# Nanobody edits against a bacterial HNH nuclease domain-containing protein

The target is a bacterial HNH nuclease domain-containing protein, possibly just one domain of it.

Target sequence: MAFSEETIQQVWEKATPVAGNDPAVWRQDQCKAWIGRRFYGNRNSEYGWEIDHIVPVSKGGTDNLSNLRPLQWDNNASRQNDRLVCKITASGTHNTEK

Starting nanobody, numbered sequentially along the chain: QVQLQESGGGLVQAGGSLRLSCAASGSTSGIDVMGWYRQAPGKQRELVAAIDRDGYKLYANSVKGRFTISRDNAANTVYLQMNSLKPEDTAVYYCNVLLYSDRPSGITYWGQGTQVTVSS

Folding the sequences together gives this model.
Amino acid sequence: MAFSEETIQQVWEKATPVAGNDPAVWRQDQCKAWIGRRFYGNRNSEYGWEIDHIVPVSKGGTDNLSNLRPLQWDNNASRQNDRLVCKITASGTHNTEK
Amino acid sequence: QVQLQESGGGLVQAGGSLRLSCAASGSTSGIDVMGWYRQAPGKQRELVAAIDRDGYKLYANSVKGRFTISRDNAANTVYLQMNSLKPEDTAVYYCNVLLYSDRPSGITYWGQGTQVTVSS
């Protein structure tokens, strides 16, 4: 399901601000990977990110904001056994594989 | 390449108000975020409020409802209206600007600071 711009913004606001950065532009996901607000849905950027359901829809997860989190796109793709595996994390101003 | 001129600090009694101003000059075309940090003696510098060029605002929890940040993009000037001041607000207040970057942790500039003292 496509998310509204309001939902995308609300999920963005759950990501972690980082001192020295505009929190409207740059934040980190829960794996501490950099994500950029303008790169939502952009898998061609290292800063691209997507909305993840904490409880998957297949297991009854809803689109409530409390069940949504922002993840860098490669972190989003790297779930194993229904748990998040943090593949990507920040190194300086870039992202790197763990 | 960016110079910041702060004004508006001083001594005020608890419950009073002050308005801080910070004007940016020099190479200002790339300024994204303007804001205020403060540092009390023996404490770490903390964010007070920030505003980007589109008007998105962020406040520290300790000042919400009492402080208002605003910005005049044409004048490259940021303002902090401080109402209902408490002795705990006593600190040196620093103006800060952040330039646009296509990467995190872009270039920042700091003012020299202005003292705010709130007496009980």

All structures and binding effects here are computational predictions, not experimental measurements.

1. The binder is altered by Tyr56 to His and Lys57 to Arg, both in CDR2. Its predicted grip on the target is thereby greatly tightened. The starting design has no reliable placement, whereas this mutant docks with His56 hydrogen-bonded to target Glu5 and resting against target Arg37. Arg57 makes no lasting contact. A compact ring that can donate a hydrogen bond plausibly suits this acidic and basic pair, though neither edit is tested alone. The mutant becomes the parent.

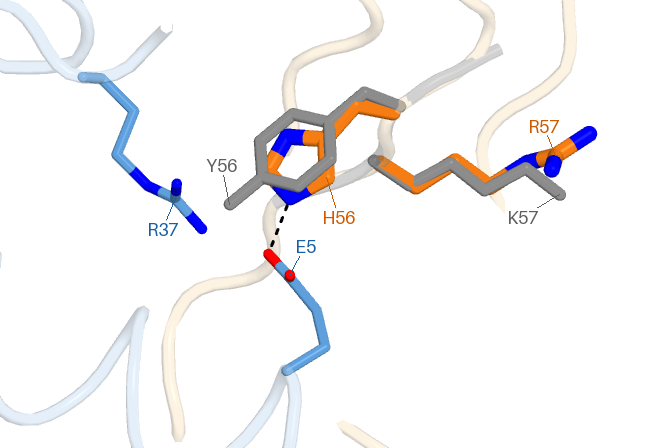
Tyr56 to His and Lys57 to Arg by target Glu5 and Arg37, with the old binder laid onto the new pose, old side chains gray, new ones orange and target residues blue. Dashes in these pictures mark polar contacts in a single prediction; the text counts only contacts that most of the models share.

2. Val33 to Tyr in CDR1, with Arg53 to Gln in CDR2, is predicted to strongly disfavor binding. The mutant has no dependable pose. In the parent, Val33 sits against target Val25, while Arg53 has no stable partner. A large aromatic ring may not fit beside Val25, but the lost charge at 53 could also matter.

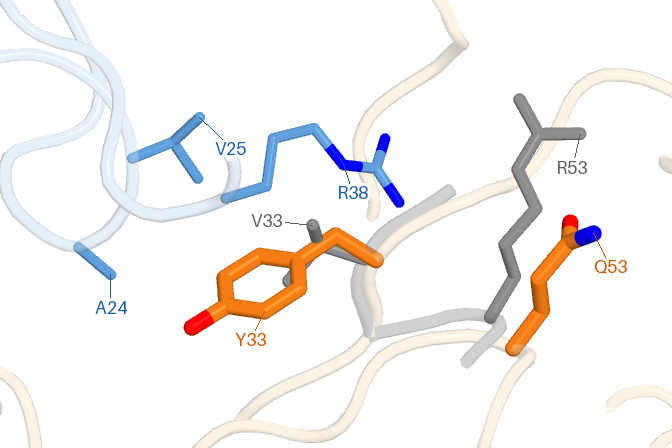
Val33 to Tyr and Arg53 to Gln, overlaid on the parent's pose, with target Ala24, Val25 and Arg38.

3. The sequence containing His56 to Tyr in CDR2 and Asp102 to Gly in CDR3 is predicted to bind far more loosely. No convincing complex forms. The first edit removes the histidine that meets target Glu5 and Arg37, and suggests that Arg57 may not be enough without it. However, Asp102, which only grazes target Trp26 and Tyr47, changes too, and glycine could make its loop floppier.

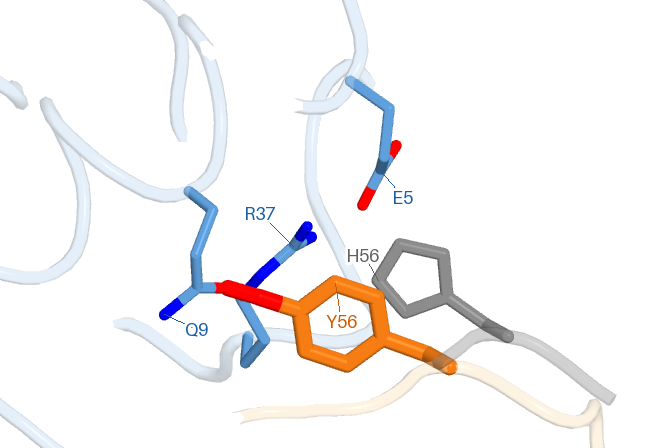
His56 to Tyr with target Glu5, Gln9 and Arg37.

4. Once Tyr100 to Asp and Arg103 to Tyr are made in CDR3, the predicted interaction is severely undermined. The parent's Arg103 lies against target Tyr47 and hydrogen-bonds to target His94, and its Tyr100 brushes target Arg38. Tyrosine lacks arginine's flexible reach, and aspartate offers no ring for Arg38 to lean on. Either change could explain why the mutant finds no clear pose.

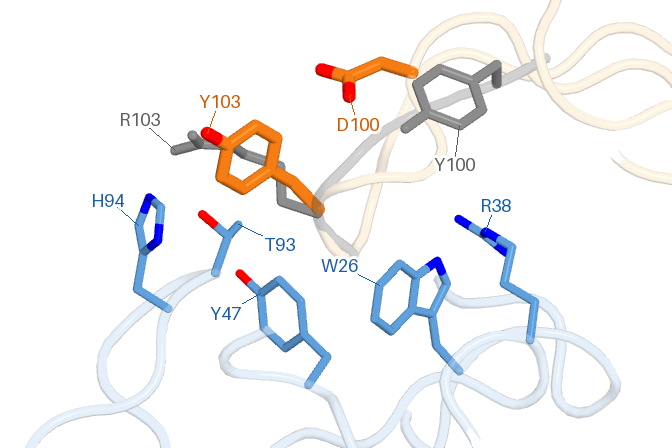
Arg103 to Tyr and Tyr100 to Asp with target Trp26, Arg38, Tyr47, Thr93 and His94.

5. Pro104 to Met in CDR3 is assessed next. Predicted verdict: a large loss. Pro104 nestles among target Trp26, Trp34, Tyr47 and Thr93, and with methionine the binder no longer docks reliably. Proline rings pack well against aromatic faces and also restrain the backbone. Methionine is hydrophobic too, so the pocket probably needs shape and rigidity as well as a nonpolar surface.

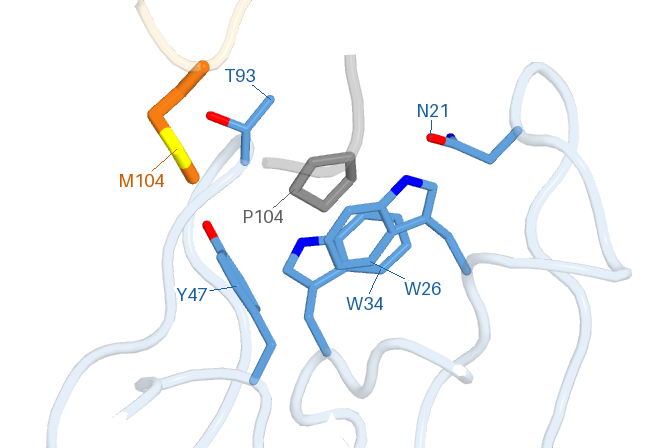
Pro104 to Met, overlaid on the parent's pose, with target Asn21, Trp26, Trp34, Tyr47 and Thr93.

6. The binder is altered by Leu98 to Ile in CDR3. Its predicted grip is thereby greatly loosened. Leu98 rests against target Val25, whereas the mutant cannot be placed with confidence. The two residues are the same size, but isoleucine branches next to the backbone, which may crowd its neighbors or disturb the base of the loop.

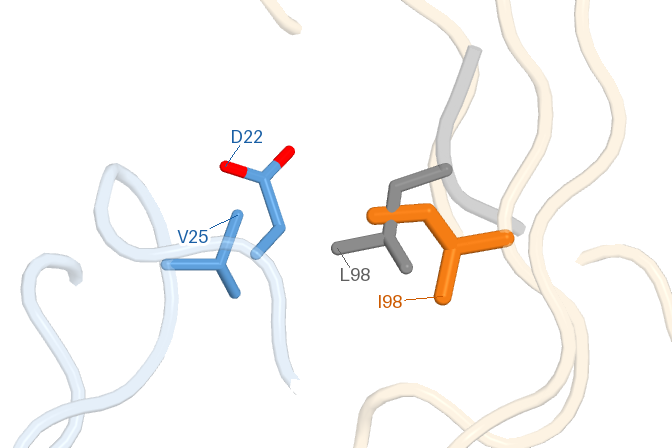
Leu98 to Ile with target Asp22 and Val25.

7. His56 to Ser in CDR2, with Pro104 to Leu in CDR3, is expected to strongly disfavor binding. The pose becomes uncertain. Serine is probably too short to stand in for histidine at target Glu5 and Arg37, and leucine replaces the ring in the aromatic pocket. Replacing Pro104 alone is already costly in mutant 5, so this result says little about serine itself.

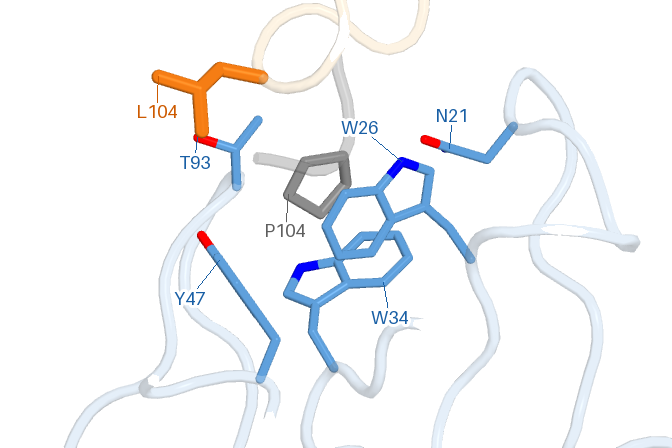
Pro104 to Leu, overlaid on the parent's pose, with target Asn21, Trp26, Trp34, Tyr47 and Thr93.

8. The sequence containing Thr108 to Gln in CDR3 is predicted to bind far more loosely. Thr108 has no persistent contact with the target, yet the mutant lacks a reliable pose. The contacts do not explain this, although an effect on the shape of the loop is possible.

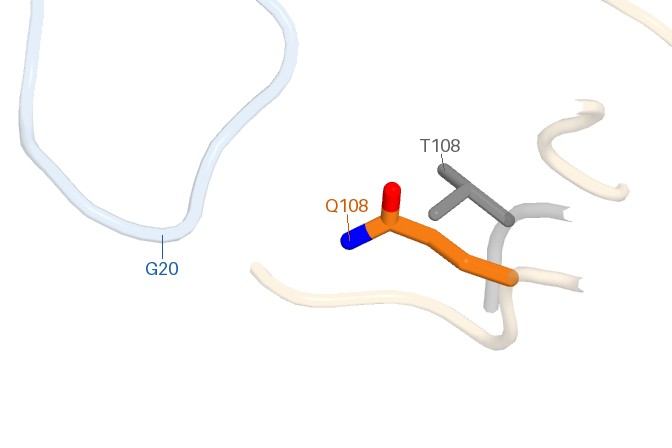
Thr108 to Gln with target Gly20.

9. Once Arg57 to Tyr in CDR2 and Ser101 to Val in CDR3 are made, the modelled interaction is badly undermined. In the parent, Arg57 has no regular partner and Ser101 only skims target Trp26, so lost contacts hardly account for the failure to dock. Both edits put bulky, more hydrophobic groups in polar positions, and their effects cannot be separated.

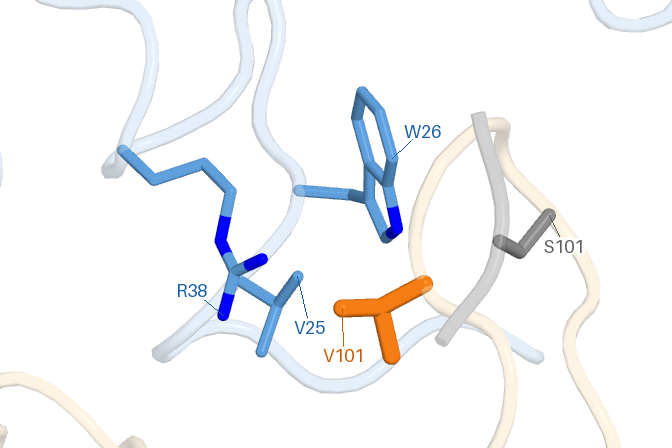
Ser101 to Val with target Val25, Trp26 and Arg38.

10. Asp52 to Glu in CDR2 and Leu98 to Tyr in CDR3 are assessed together. Predicted verdict: a large loss. No trustworthy pose emerges. Asp52 makes no consistent target contact, while Leu98 lies on target Val25. Tyrosine may be too bulky there, though the longer acid at 52 could contribute.

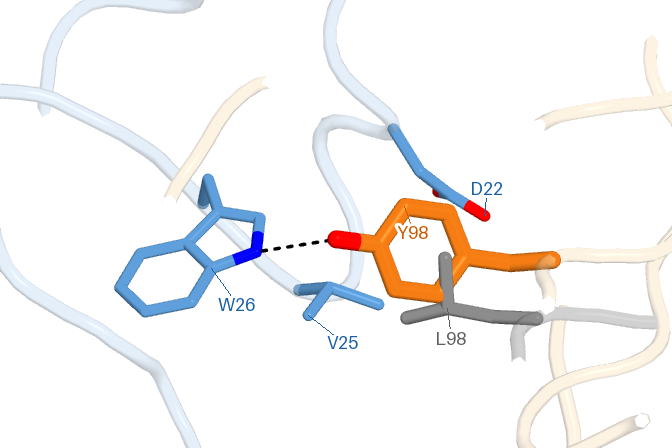
Leu98 to Tyr with target Asp22, Val25 and Trp26.

11. The binder is altered by Asp32 to Glu in CDR1 and Ser105 to Asn in CDR3. Its predicted grip is thereby tightened. Ser105 only grazes target Asn21, whereas Asn105 hydrogen-bonds to it, including through the backbone, and packs against target Thr93. Meanwhile, the salt bridge from Asp32 to target Arg38 disappears, and Glu32 finds no steady partner in this model. The longer reach of the amide at 105 is the likelier source of the gain, but it is not tested alone. This mutant becomes the parent.

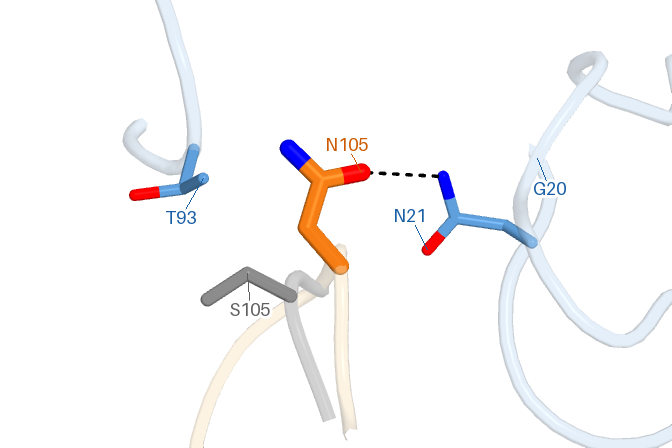
Ser105 to Asn with target Gly20, Asn21 and Thr93.

12. Leu98 to Phe with Pro104 to Asp, both in CDR3, is predicted to strongly disfavor binding. The binder loses its defined placement. Leu98 now touches target Asp22 as well as Val25, and a phenyl ring may crowd them. Aspartate at 104 would remove the proline ring and put a charge among target Trp26, Trp34 and Tyr47, which is probably unfavorable in itself.

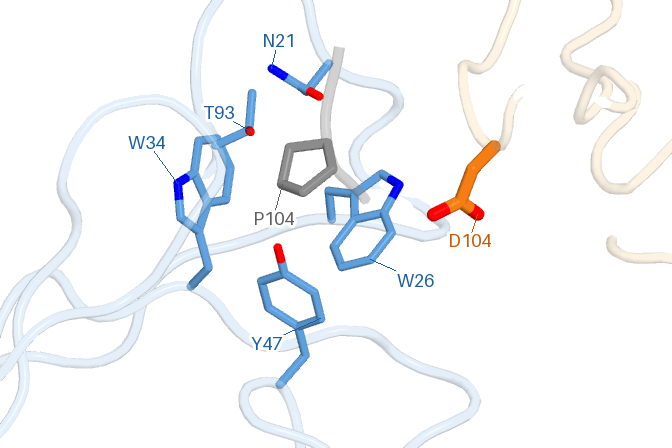
Pro104 to Asp, overlaid on the parent's pose, with target Asn21, Trp26, Trp34, Tyr47 and Thr93.

13. The sequence containing Tyr100 to Arg in CDR3 is predicted to bind far more loosely. The parent's Tyr100 packs against target Arg38, but Arg100 keeps no steady contact with the target. An aromatic ring is a good partner for arginine's flat, charged end, whereas a second positive charge likely repels it.

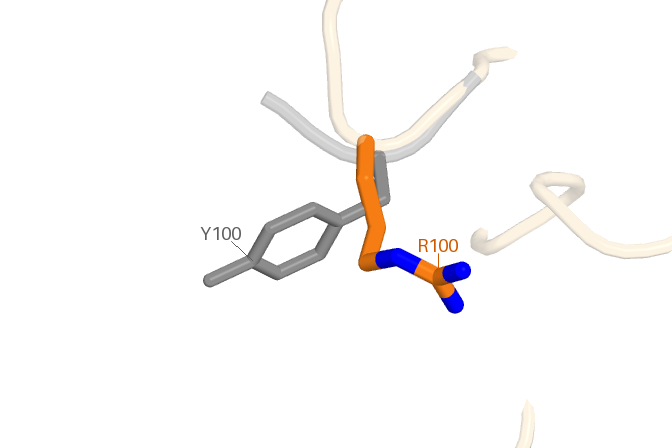
Tyr100 to Arg, with the old binder laid onto the new pose and no target residue close enough to draw.

14. Once Val33 to Ala is made in CDR1, the predicted interaction is strengthened. Val33 presses against target Val25, while Ala33 only lightly touches Val25 and Asp22. The gain comes with less packing at this position, so the smaller side chain may let its neighbors settle closer. That fits the result with tyrosine in mutant 2. This mutant becomes the parent.

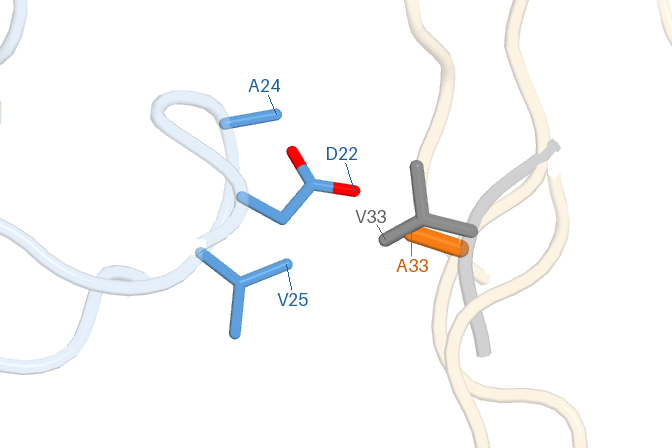
Val33 to Ala with target Asp22, Ala24 and Val25.

15. Leu98 to Ala and Asp102 to Pro, both in CDR3, are assessed together. Predicted verdict: about neutral. Ala98 keeps the contact with target Asp22 but loses Val25. Pro102 skims target Trp26, Arg38 and Tyr47 just as Asp102 does, and His56 gains a hydrogen bond to target Arg37. Position 98 seems to tolerate shrinking better than branching or added bulk, though a stiffer loop from the proline could mask a cost. The parent is kept.

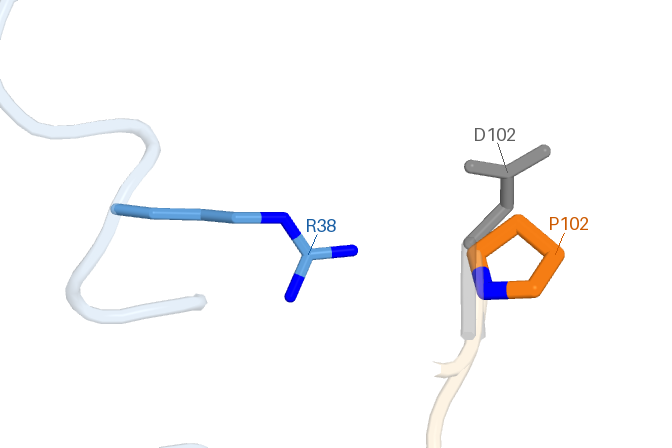
Asp102 to Pro with target Arg38.

16. The binder is altered by Leu58 to Ile in CDR2 and Tyr100 to Met in CDR3. Its predicted grip is thereby loosened. Ile58 retains leucine's contacts with target Glu13 and Ala24 but loses Pro23. Tyr100 both packs against target Arg38 and hydrogen-bonds to it in the parent, while Met100, with no ring or hydroxyl, merely brushes it. His56 again gains a hydrogen bond to target Arg37, which apparently does not make up for these losses. The parent is kept.

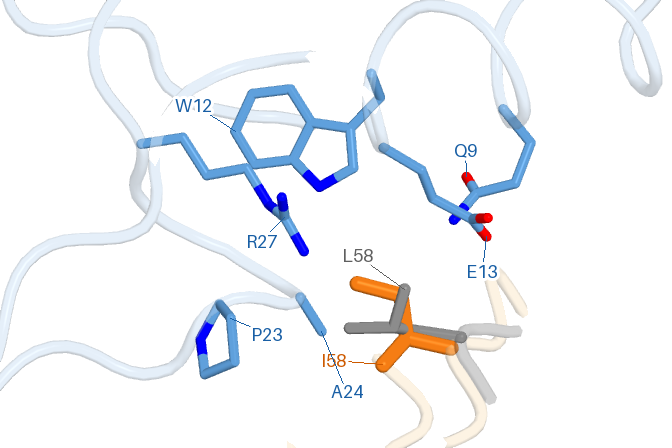
Leu58 to Ile with target Gln9, Trp12, Glu13, Pro23, Ala24 and Arg27.

The best design overall is mutant 14, which has a confidently modelled interface and is predicted to bind far better than the start. It carries Asp32 to Glu, Val33 to Ala, Tyr56 to His, Lys57 to Arg and Ser105 to Asn.

Final sequence: QVQLQESGGGLVQAGGSLRLSCAASGSTSGIEAMGWYRQAPGKQRELVAAIDRDGHRLYANSVKGRFTISRDNAANTVYLQMNSLKPEDTAVYYCNVLLYSDRPNGITYWGQGTQVTVSS

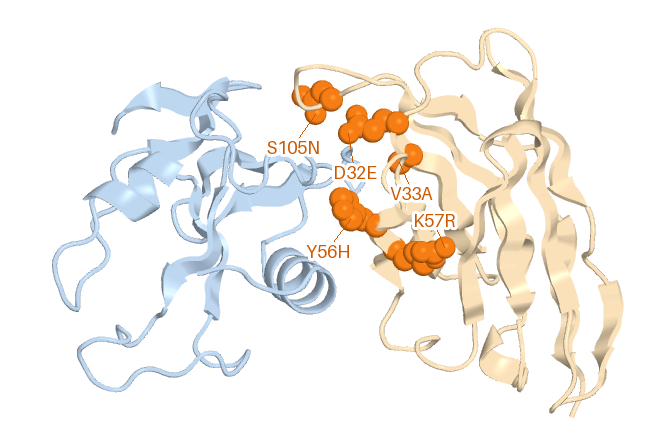
The whole final complex, with the target pale blue, the binder pale orange and the side chains that differ from the start as orange spheres.

In CDR3, the predictions favor a compact, rigid proline at 104, set among target Trp26, Trp34, Tyr47 and Thr93. On either side, Arg103 reaches target Thr93 and His94, and the amide of Asn105 suits target Asn21. Target Arg38 is best met by aromatic and acidic partners. In the final model Tyr100 packs against it and hydrogen-bonds to it, Ser101 adds a backbone hydrogen bond, and Glu32 forms the salt bridge absent in mutant 11.

Along the target's helical face, the predictions favor histidine at 56 for Glu5 and Arg37, and leucine at 58 for Glu13, Pro23 and Ala24. Binder Arg57 adds a backbone hydrogen bond to target Gln9, and framework Lys64 pairs with target Glu13. Near target Asp22 and Val25, modest nonpolar side chains do best: alanine at 33 and leucine at 98, where alanine is also tolerated alongside Pro102.

The predictions argue against replacing Pro104, putting a positive charge at 100, or using isoleucine at 98. Aromatic rings at 33 or 98 also look unfavorable, though they appear only in paired edits. Thr108 is best left in place, even though it makes no steady contact with the target.